Designing a nanobody against an EthD protein

The starting design is a 121-residue nanobody (VHH) that lies across helices and strands of its target, an EthD protein from Pseudomonadota. All structures and binding outcomes here are computer predictions, not measurements.

Target sequence: MMIARWTCEAKFGMKSETLALHKEWAEQIGSQTDIDMSKSRIVTGSVGAKEAIIQDEFEIDNLAELDAFFNKIASIKMHADWGKKMGEVIVSGSTYWEVFRVVE

Starting nanobody: QVQLQESGGGLVQPGGSLRLSCAASGFTSGRYLDYWVRQAPEKGLEWVSTISDDGSDTYYADSVKGRFTVSRDNAKNTLYLQMNSLKPEDAAQYYCAKRDLTSPFGGEAYRGQGTQVTVSS

Predicted starting complex, target first:
Amino acid sequence: MMIARWTCEAKFGMKSETLALHKEWAEQIGSQTDIDMSKSRIVTGSVGAKEAIIQDEFEIDNLAELDAFFNKIASIKMHADWGKKMGEVIVSGSTYWEVFRVVE
Amino acid sequence: QVQLQESGGGLVQPGGSLRLSCAASGFTSGRYLDYWVRQAPEKGLEWVSTISDDGSDTYYADSVKGRFTVSRDNAKNTLYLQMNSLKPEDAAQYYCAKRDLTSPFGGEAYRGQGTQVTVSS
């Protein structure tokens, strides 16, 4: 089992808007994918991590599921529109994906 | 300019073997998902295999498990696909691909021109 995690940094004063867009994404776009959004979580910085950092993560079985997920969301116009809104509230160049293998 | 170049395709008999290579150039340091896909005539792209950054984790489509082996040489920026026990249904144009994981909204995927694998009796 693996964890896919997307990280971004909210612009100063934009954290509430950024979090709302993450929730919108899960409801409007994530629900159209094969990813089980009930097992997803969003975390933000508290101690040792920047307060403005927001991480959205979900479970995948393997890297092929992740590639299929990216292909699916690229086909959804609502995802592109959401991306434009996100670009206005996050720090430019702050986003990236990571994949972790769960140690059993 | 980023470039992916596949090579090593050709004509083989059923049961034969081929080793495909994919040379990458122009890619910046970053986070990429590296994989192989193929396309048979009148069919869509089919995922074949994916490999982790350091080569320690490999994943295969059920149709190729046990016959194909993906590997990489990071010093040469090269991906490999060893194809053994080839079947007529493996005949396709094979592409390597890299998906940029630094995209804010989903990775952009880059794909080479492909290399043709033909399996004939």
């Amino acid at each position: 089992m693996m964890i896919a995690r997307w990280t971004c940094e909210a612009k100063f004063g934009m954290k509430s808007e950024t979090l709302a867009l993450h929730k919108e994404w899960a409801e409007q776009i994530g629900s159209q994918t094969d990813i089980d959004m009930s097992k997803s979580r969003i975390v933000t910085g508290s101690v040792g991590a920047k307060e403005a950092i927001i991480q959205d993560e979900f479970e995948i079985d393997n890297l092929a599921e992740l590639d299929a997920f990216f292909n699916k969301i690229a086909s959804i116009k609502m995802h592109a529109d959401w991306g434009k809104k996100m670009g206005e509230v996050i720090v430019s160049g702050s986003t990236y994906w990571e994949v972790f293998r769960v140690v059993e | 300019q980023v470039q992916l170049q596949e090579s090593g395709g050709g004509l083989v008999q059923p049961g034969g073997s081929l080793r495909l290579s994919c040379a990458a150039s122009g890619f910046t340091s970053g986070r990429y998902l590296d994989y192989w896909v193929r396309q048979a005539p009148e069919k869509g792209l089919e995922w074949v295999s994916t490999i982790s950054d350091d080569g320690s984790d490999t994943y295969y489509a059920d149709s190729v498990k046990g016959r194909f082996t993906v590997s990489r040489d990071n010093a040469k920026n090269t991906l490999y696909l060893q194809m053994n026990s080839l079947k007529p249904e493996d005949a396709a144009q094979y592409y390597c691909a890299k998906r940029d994981l630094t995209s804010p909204f989903g990775g952009e995927a880059y794909r080479g021109q492909g290399t043709q694998v033909t399996v004939s009796s």

Numbering is sequential along each chain, not by an antibody scheme. All three of the nanobody's binding loops (CDRs) meet the target. In CDR1, Arg31 rests on target Tyr96, Leu33 touches target Leu63 and Asp67, and Tyr35 hydrogen-bonds to that aspartate. Framework Trp47 lies against target Ala64. In CDR2, Thr50 and Tyr59 contact target Leu63, while Asp57 forms a salt bridge with target Arg101.

In CDR3, Arg99 forms a salt bridge with target Asp67, leans on target Phe70 and hydrogen-bonds to target Asn71. Leu101 touches target Phe70 and Trp97, sharing a backbone hydrogen bond with the latter. Pro104 contacts target Thr95 and makes a backbone hydrogen bond to target Trp6, and Phe105 sits against target His79, Trp82 and Gly83.

Each trial edits the current lead, the best design so far, which is initially this one.

Trial 1. With R31H/F105Y, predicted binding is weaker. Histidine shortens the side chain that reached target Tyr96, and tyrosine adds a hydroxyl to the ring beside target His79 and Trp82. Burying a hydroxyl can be costly, but the variant cannot be placed reliably, so the cause stays open.

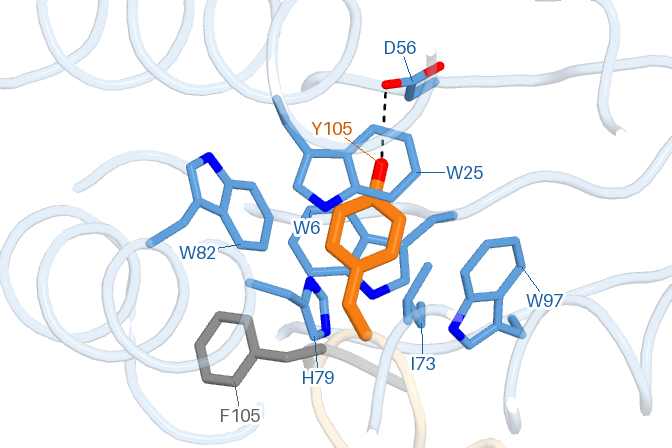
Close-up of F105Y, with the old side chain gray, the new one orange and target residues, including Trp6, His79 and Trp82, blue. Here and below, any dashes link polar atoms that lie close in one sampled model; the text follows the consensus of the predictions, so the two can differ.

Trial 2. L33M/R99T makes the modelled interface deteriorate sharply. No dependable pose emerges, but threonine is short and neutral and cannot reproduce binder Arg99's salt bridge to target Asp67. That is a plausible cause, though the flexible methionine replacing binder Leu33 may contribute.

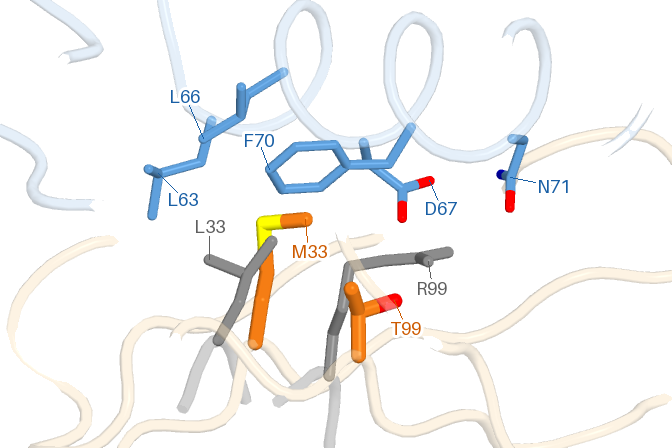
L33M/R99T with target Leu63, Asp67, Phe70 and Asn71.

Trial 3. L33M/D57Q/L101I/T102N is predicted to diminish binding. Glutamine removes the charge that paired with target Arg101, and isoleucine moves a branch closer to the backbone that bonded to target Trp97. Binder Thr102 had little contact to lose. With the new pose uncertain, no single edit can be blamed.

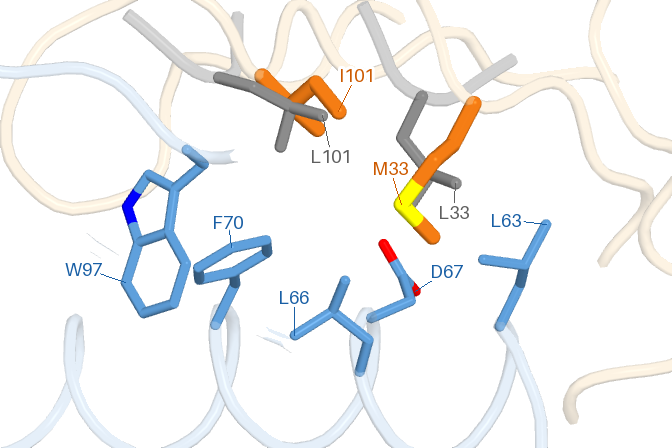
L33M/L101I with target Leu63, Asp67, Phe70 and Trp97.

Trial 4. After R99Y/F105W, computed binding goes down. Tyrosine offers target Asp67 no positive charge, and tryptophan needs more room than the phenylalanine beside target His79, Trp82 and Gly83. Either could matter, but the placement is too doubtful to tell.

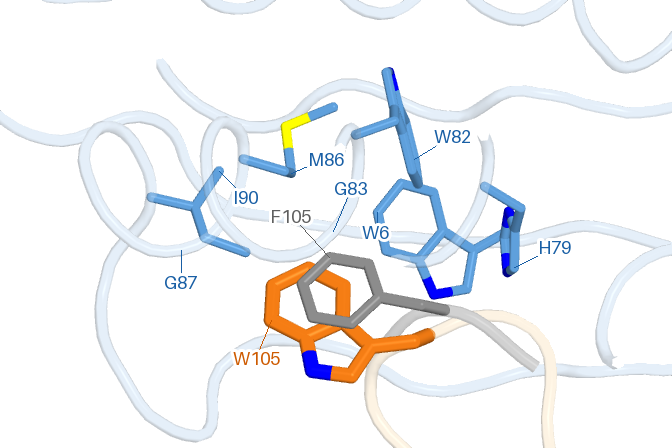
F105W with target Trp6, His79, Trp82 and Met86.

Trial 5. L101W/S103T leaves predicted binding much weaker. Binder Leu101 fitted against target Phe70 and Trp97, whereas Ser103 only brushed the target. A bulky indole may overcrowd the leucine's site, although there is no trustworthy pose to confirm this.

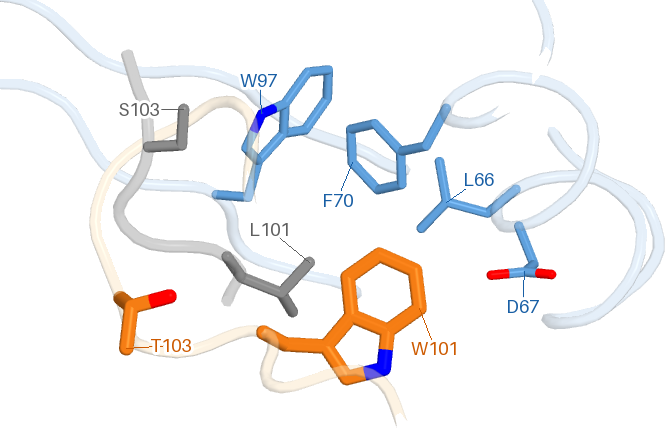
L101W/S103T with target Leu66, Asp67, Phe70 and Trp97.

Trial 6. With D34T/T102S/P104F/F105P, the modelled interface improves greatly. In effect, CDR3's phenylalanine and proline trade places. Where Pro104 met only target Trp6 and Thr95, Phe104 also reaches target Trp82, Gly83, Met86, Gly87 and Ile90, while binder Pro105 keeps a contact with Gly83. The two helical glycines, lacking side chains, probably leave room for a ring among hydrophobic neighbours. Binder position 34 still has no lasting contact and 102 remains marginal, so the swap is the likeliest explanation, though it is not isolated. All four edits pass into the current lead.

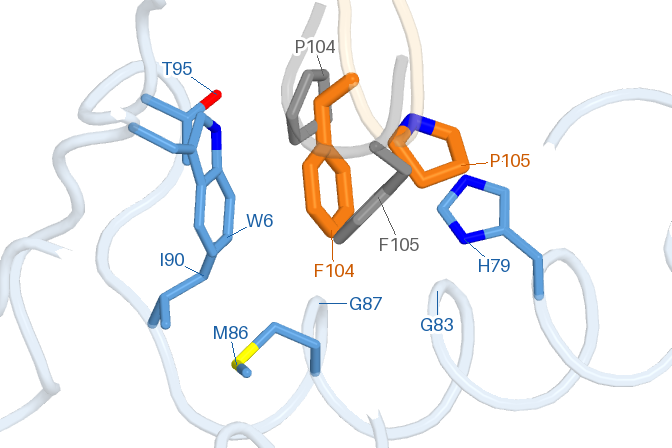
P104F/F105P with target Trp6, Gly83, Met86, Gly87 and Ile90.

Trial 7. F104P/G107A sends computed binding steeply down. Proline holds none of binder Phe104's contacts in the pocket between target Trp6 and Met86, and alanine loses the glycine's faint touch on target Phe70. Binder Pro105 picks up target Trp97, apparently poor compensation for a vacated pocket.

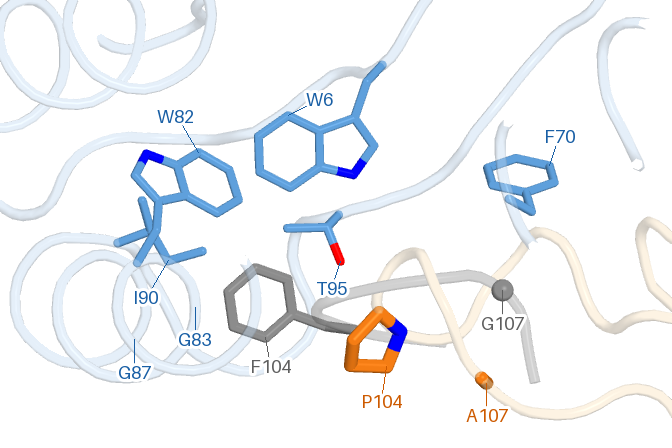
F104P/G107A with target Trp6, Phe70, Trp82 and Ile90.

Trial 8. L33Y/S52V/P105T/G107V is predicted to diminish binding greatly. Binder Tyr33 trades leucine's packing for a hydrogen bond to target Asp67, and position 52 stays peripheral. Binder Thr105 moves from target Gly83 to His79 and Trp97, and binder Val107 reaches target Ile73 and Ala74. Meanwhile binder Leu101 loses target Phe70, suggesting that the new contacts come at the expense of better ones.

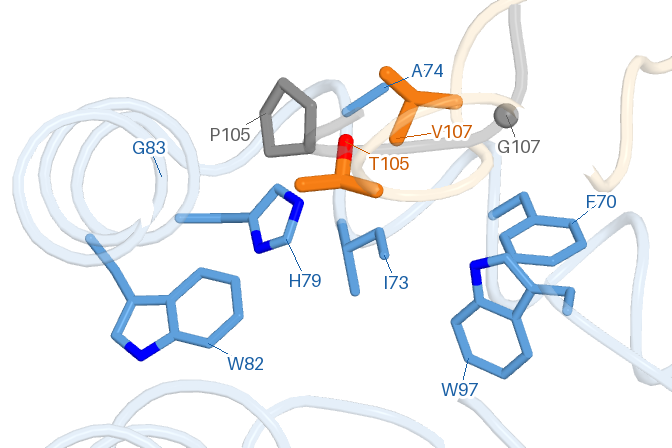
P105T/G107V with target Ile73, Ala74, His79 and Trp97.

Trial 9. With L33T/F104I, predicted binding is far weaker. Threonine offers less nonpolar surface than the leucine that touched target Leu63, and isoleucine probably cannot span the pocket as binder Phe104's flat ring does. Both are inferences, since the variant finds no reliable placement.

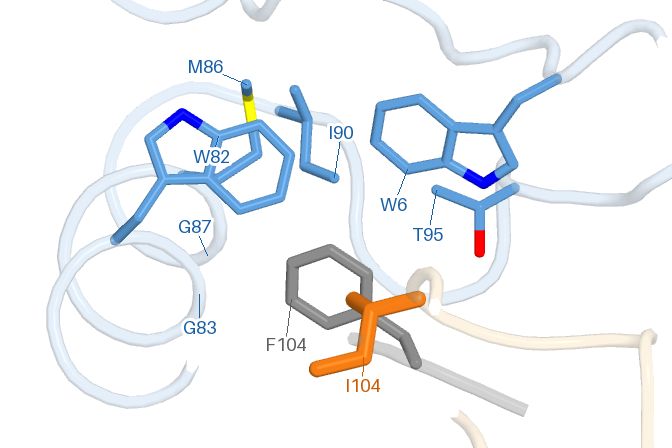
F104I with target Trp6, Trp82, Met86 and Ile90.

Trial 10. T58A/G107P is predicted to boost binding. Binder Gly107 only grazed target Phe70, whereas proline rests against both Phe70 and Trp97. Its ring suits aromatic faces and may also stiffen the loop. Binder position 58 has no persistent contact before or after, though an indirect effect remains possible. Elsewhere, binder Leu33 releases target Asp67, and binder Tyr59 releases target Asn62. Both edits join the current lead.

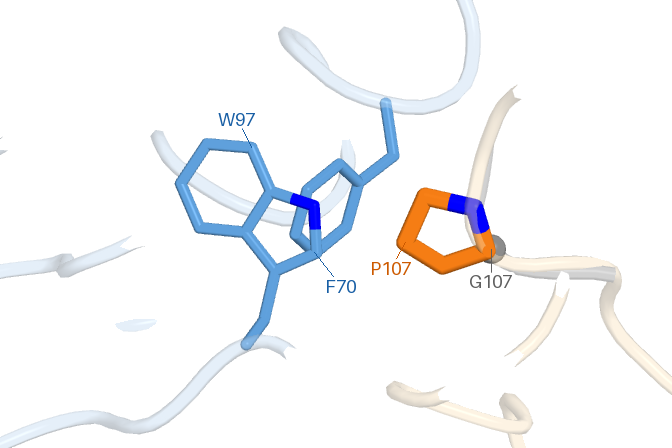
G107P with target Phe70 and Trp97.

Trial 11. Under T50I/R99W/P105S/P107L, the modelled interface deteriorates badly. Binder Trp99 hydrogen-bonds to target Asp67 but cannot form arginine's salt bridge, and binder Tyr35 loses that aspartate altogether. Binder Leu107 gives up target Trp97 for Ile73 and Ala74. Binder Ile50 adds target Ala64, and binder Ser105 keeps the backbone hydrogen bond that the lead now makes to target His79. Leaving Asp67 poorly partnered plausibly outweighs the gains.

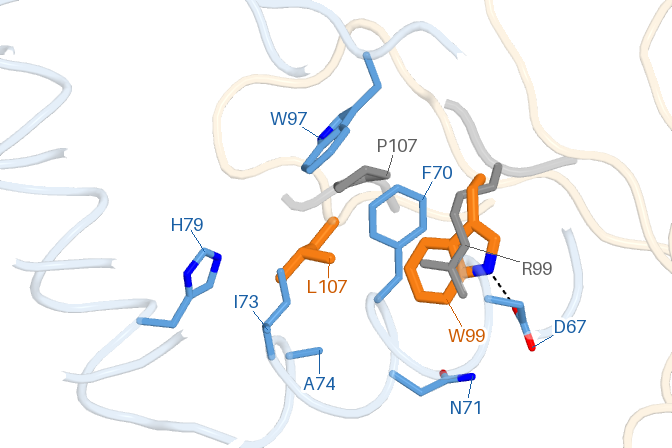
R99W/P107L with target Asp67, Phe70, Asn71 and Trp97.

Trial 12. L33M/P105T brings computed binding down. Methionine only skims target Leu63, where leucine made firm contact. Threonine keeps the backbone bond to target His79 and adds target Gly83, but binder Phe104 slips off target Trp6. This looser packing may cost more than is gained from a new salt bridge between binder Arg31 and target Glu98.

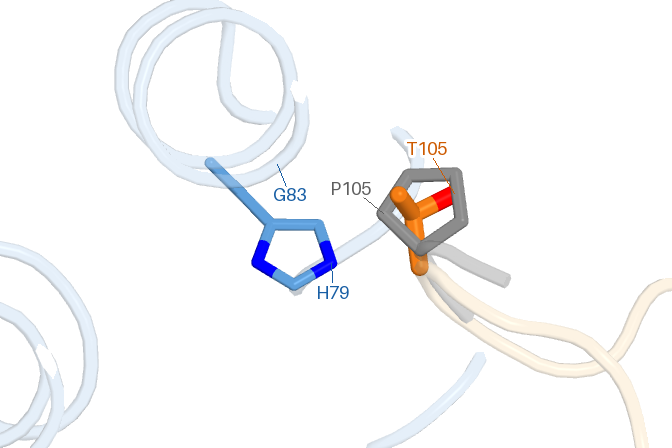
P105T with target His79 and Gly83.

Trial 13. With D54G/A109F, predicted binding is stronger. Neither binder position holds a consistent target contact before or after, so the contacts do not explain the result. An effect on loop shape or overall charge is conceivable. Both edits are carried forward in the current lead.

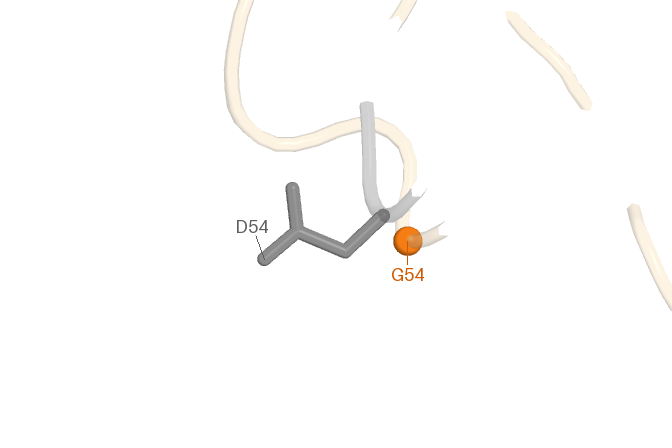
D54G, with no target residue near enough to draw.

Trial 14. After S102Y/F104H, computed binding drops a long way. Of the target pocket that held phenylalanine, histidine retains only Thr95, to which it hydrogen-bonds; a polar ring seems ill suited there. Binder Tyr102 settles onto target Tyr96, which binder Arg31 loses, and binder Pro105 parts from target His79.

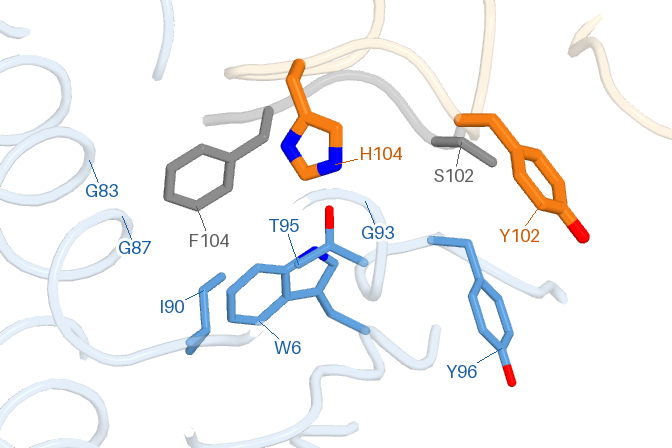
S102Y/F104H with target Trp6, Ile90, Thr95 and Tyr96.

Trial 15. R31F/P105L makes predicted binding much weaker. In the current lead, binder Arg31 both lies on target Tyr96 and pairs with target Glu98; phenylalanine does neither and scarcely reaches target Trp97. Binder Leu105 touches target Gly83 but gives up proline's packing and backbone bond with target His79. Either loss could account for the decline.

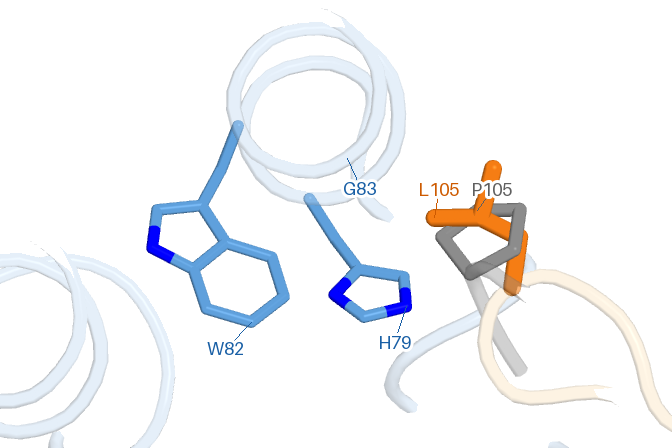
P105L with target His79, Trp82 and Gly83.

Trial 16. With R31P/F104P/P105F/P107A, the modelled interface deteriorates severely. The nanobody shifts, and its positions 31, 104 and 107 all lose their hold on the target. Binder Phe105, restored as in the starting design, meets target Trp6, His79 and Trp82, but a ring there does not appear to offset those losses.

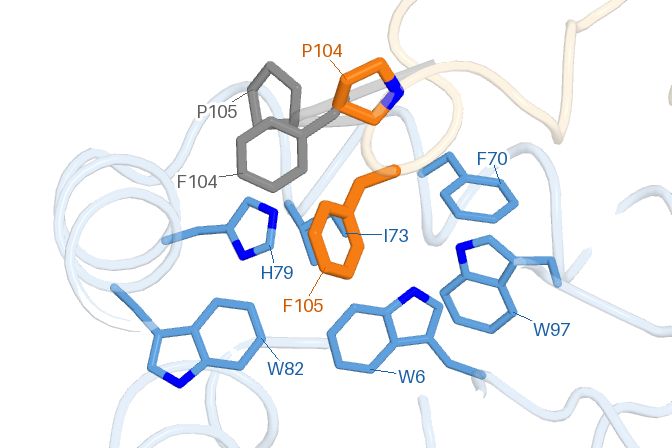
F104P/P105F with target Trp6, His79 and Trp82, the old binder overlaid on the new pose.

Trial 17. S29P/F109Y leaves predicted binding essentially unchanged. Neither binder position engages the target in either form, which may explain the tolerance. Binder Pro105 loses its packing against target His79 with little apparent net cost. The current lead stays as it is.

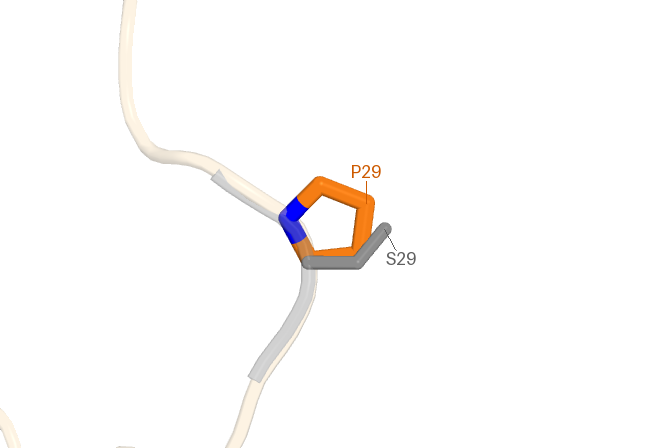
S29P, with no target residue within drawing distance.

Trial 18. L101F/S102Y is predicted to diminish binding. Phenylalanine keeps leucine's contacts and backbone bond and adds target Val99. Binder Tyr102 again takes up target Tyr96, which serine hardly touched, while binder Arg31 loses it. The same exchange occurs in trial 14, suggesting that the two side chains compete for one surface, although S102Y is never tested alone.

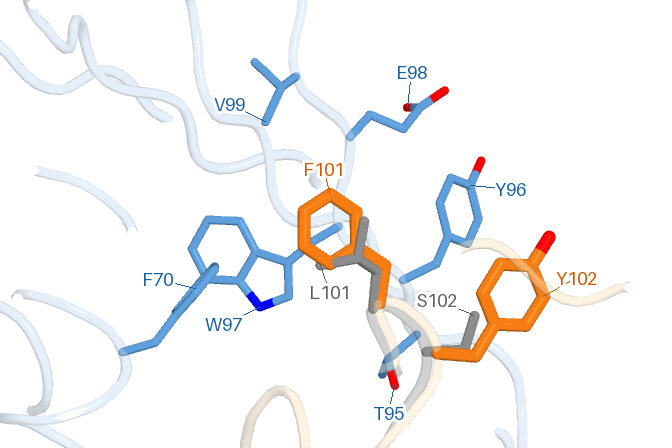
L101F/S102Y with target Phe70, Tyr96, Trp97 and Val99.

The best design overall is the lead from trial 13, carrying D34T/D54G/T58A/T102S/P104F/F105P/G107P/A109F. Its predicted binding is far stronger than the starting design's, and its interface is modelled with confidence.

Final nanobody: QVQLQESGGGLVQPGGSLRLSCAASGFTSGRYLTYWVRQAPEKGLEWVSTISDGGSDAYYADSVKGRFTVSRDNAKNTLYLQMNSLKPEDAAQYYCAKRDLSSFPGPEFYRGQGTQVTVSS

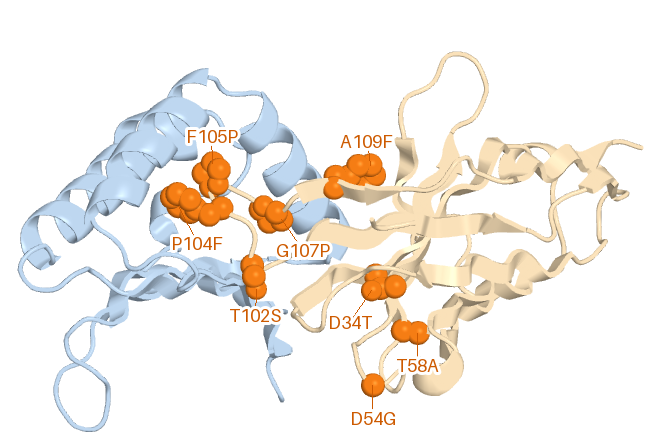
The whole final complex, with the target pale blue, the binder pale orange and side chains that differ from the start as orange spheres.

Against this target, the predictions favor a CDR3 with closely fitted nonpolar side chains. Binder Phe104 fills the pocket lined by target Trp6, Gly83, Met86, Gly87, Ile90 and Thr95. Binder Pro105 sits against target His79, while binder Leu101 and Pro107 share target Phe70 and Trp97, with the leucine's backbone bonded to Trp97.

Around that core, they favor complementary polar partners: binder Arg99 and Tyr35 for target Asp67, binder Arg31 for target Glu98 and Tyr96, and binder Asp57 for target Arg101. Binder Trp47, Thr50 and Tyr59 cover the patch around target Leu63, and every variant replacing nearby binder Leu33 fares worse.

The predictions disfavor proline, isoleucine or histidine at binder position 104, removing the charge at 31 or 99, large aromatics at 101 or 102, and alanine, valine or leucine at 107. Because edits always come in groups, these preferences are inferred from combinations. Across them, added contacts tend not to improve predicted binding when they displace the central packing or charge pairs.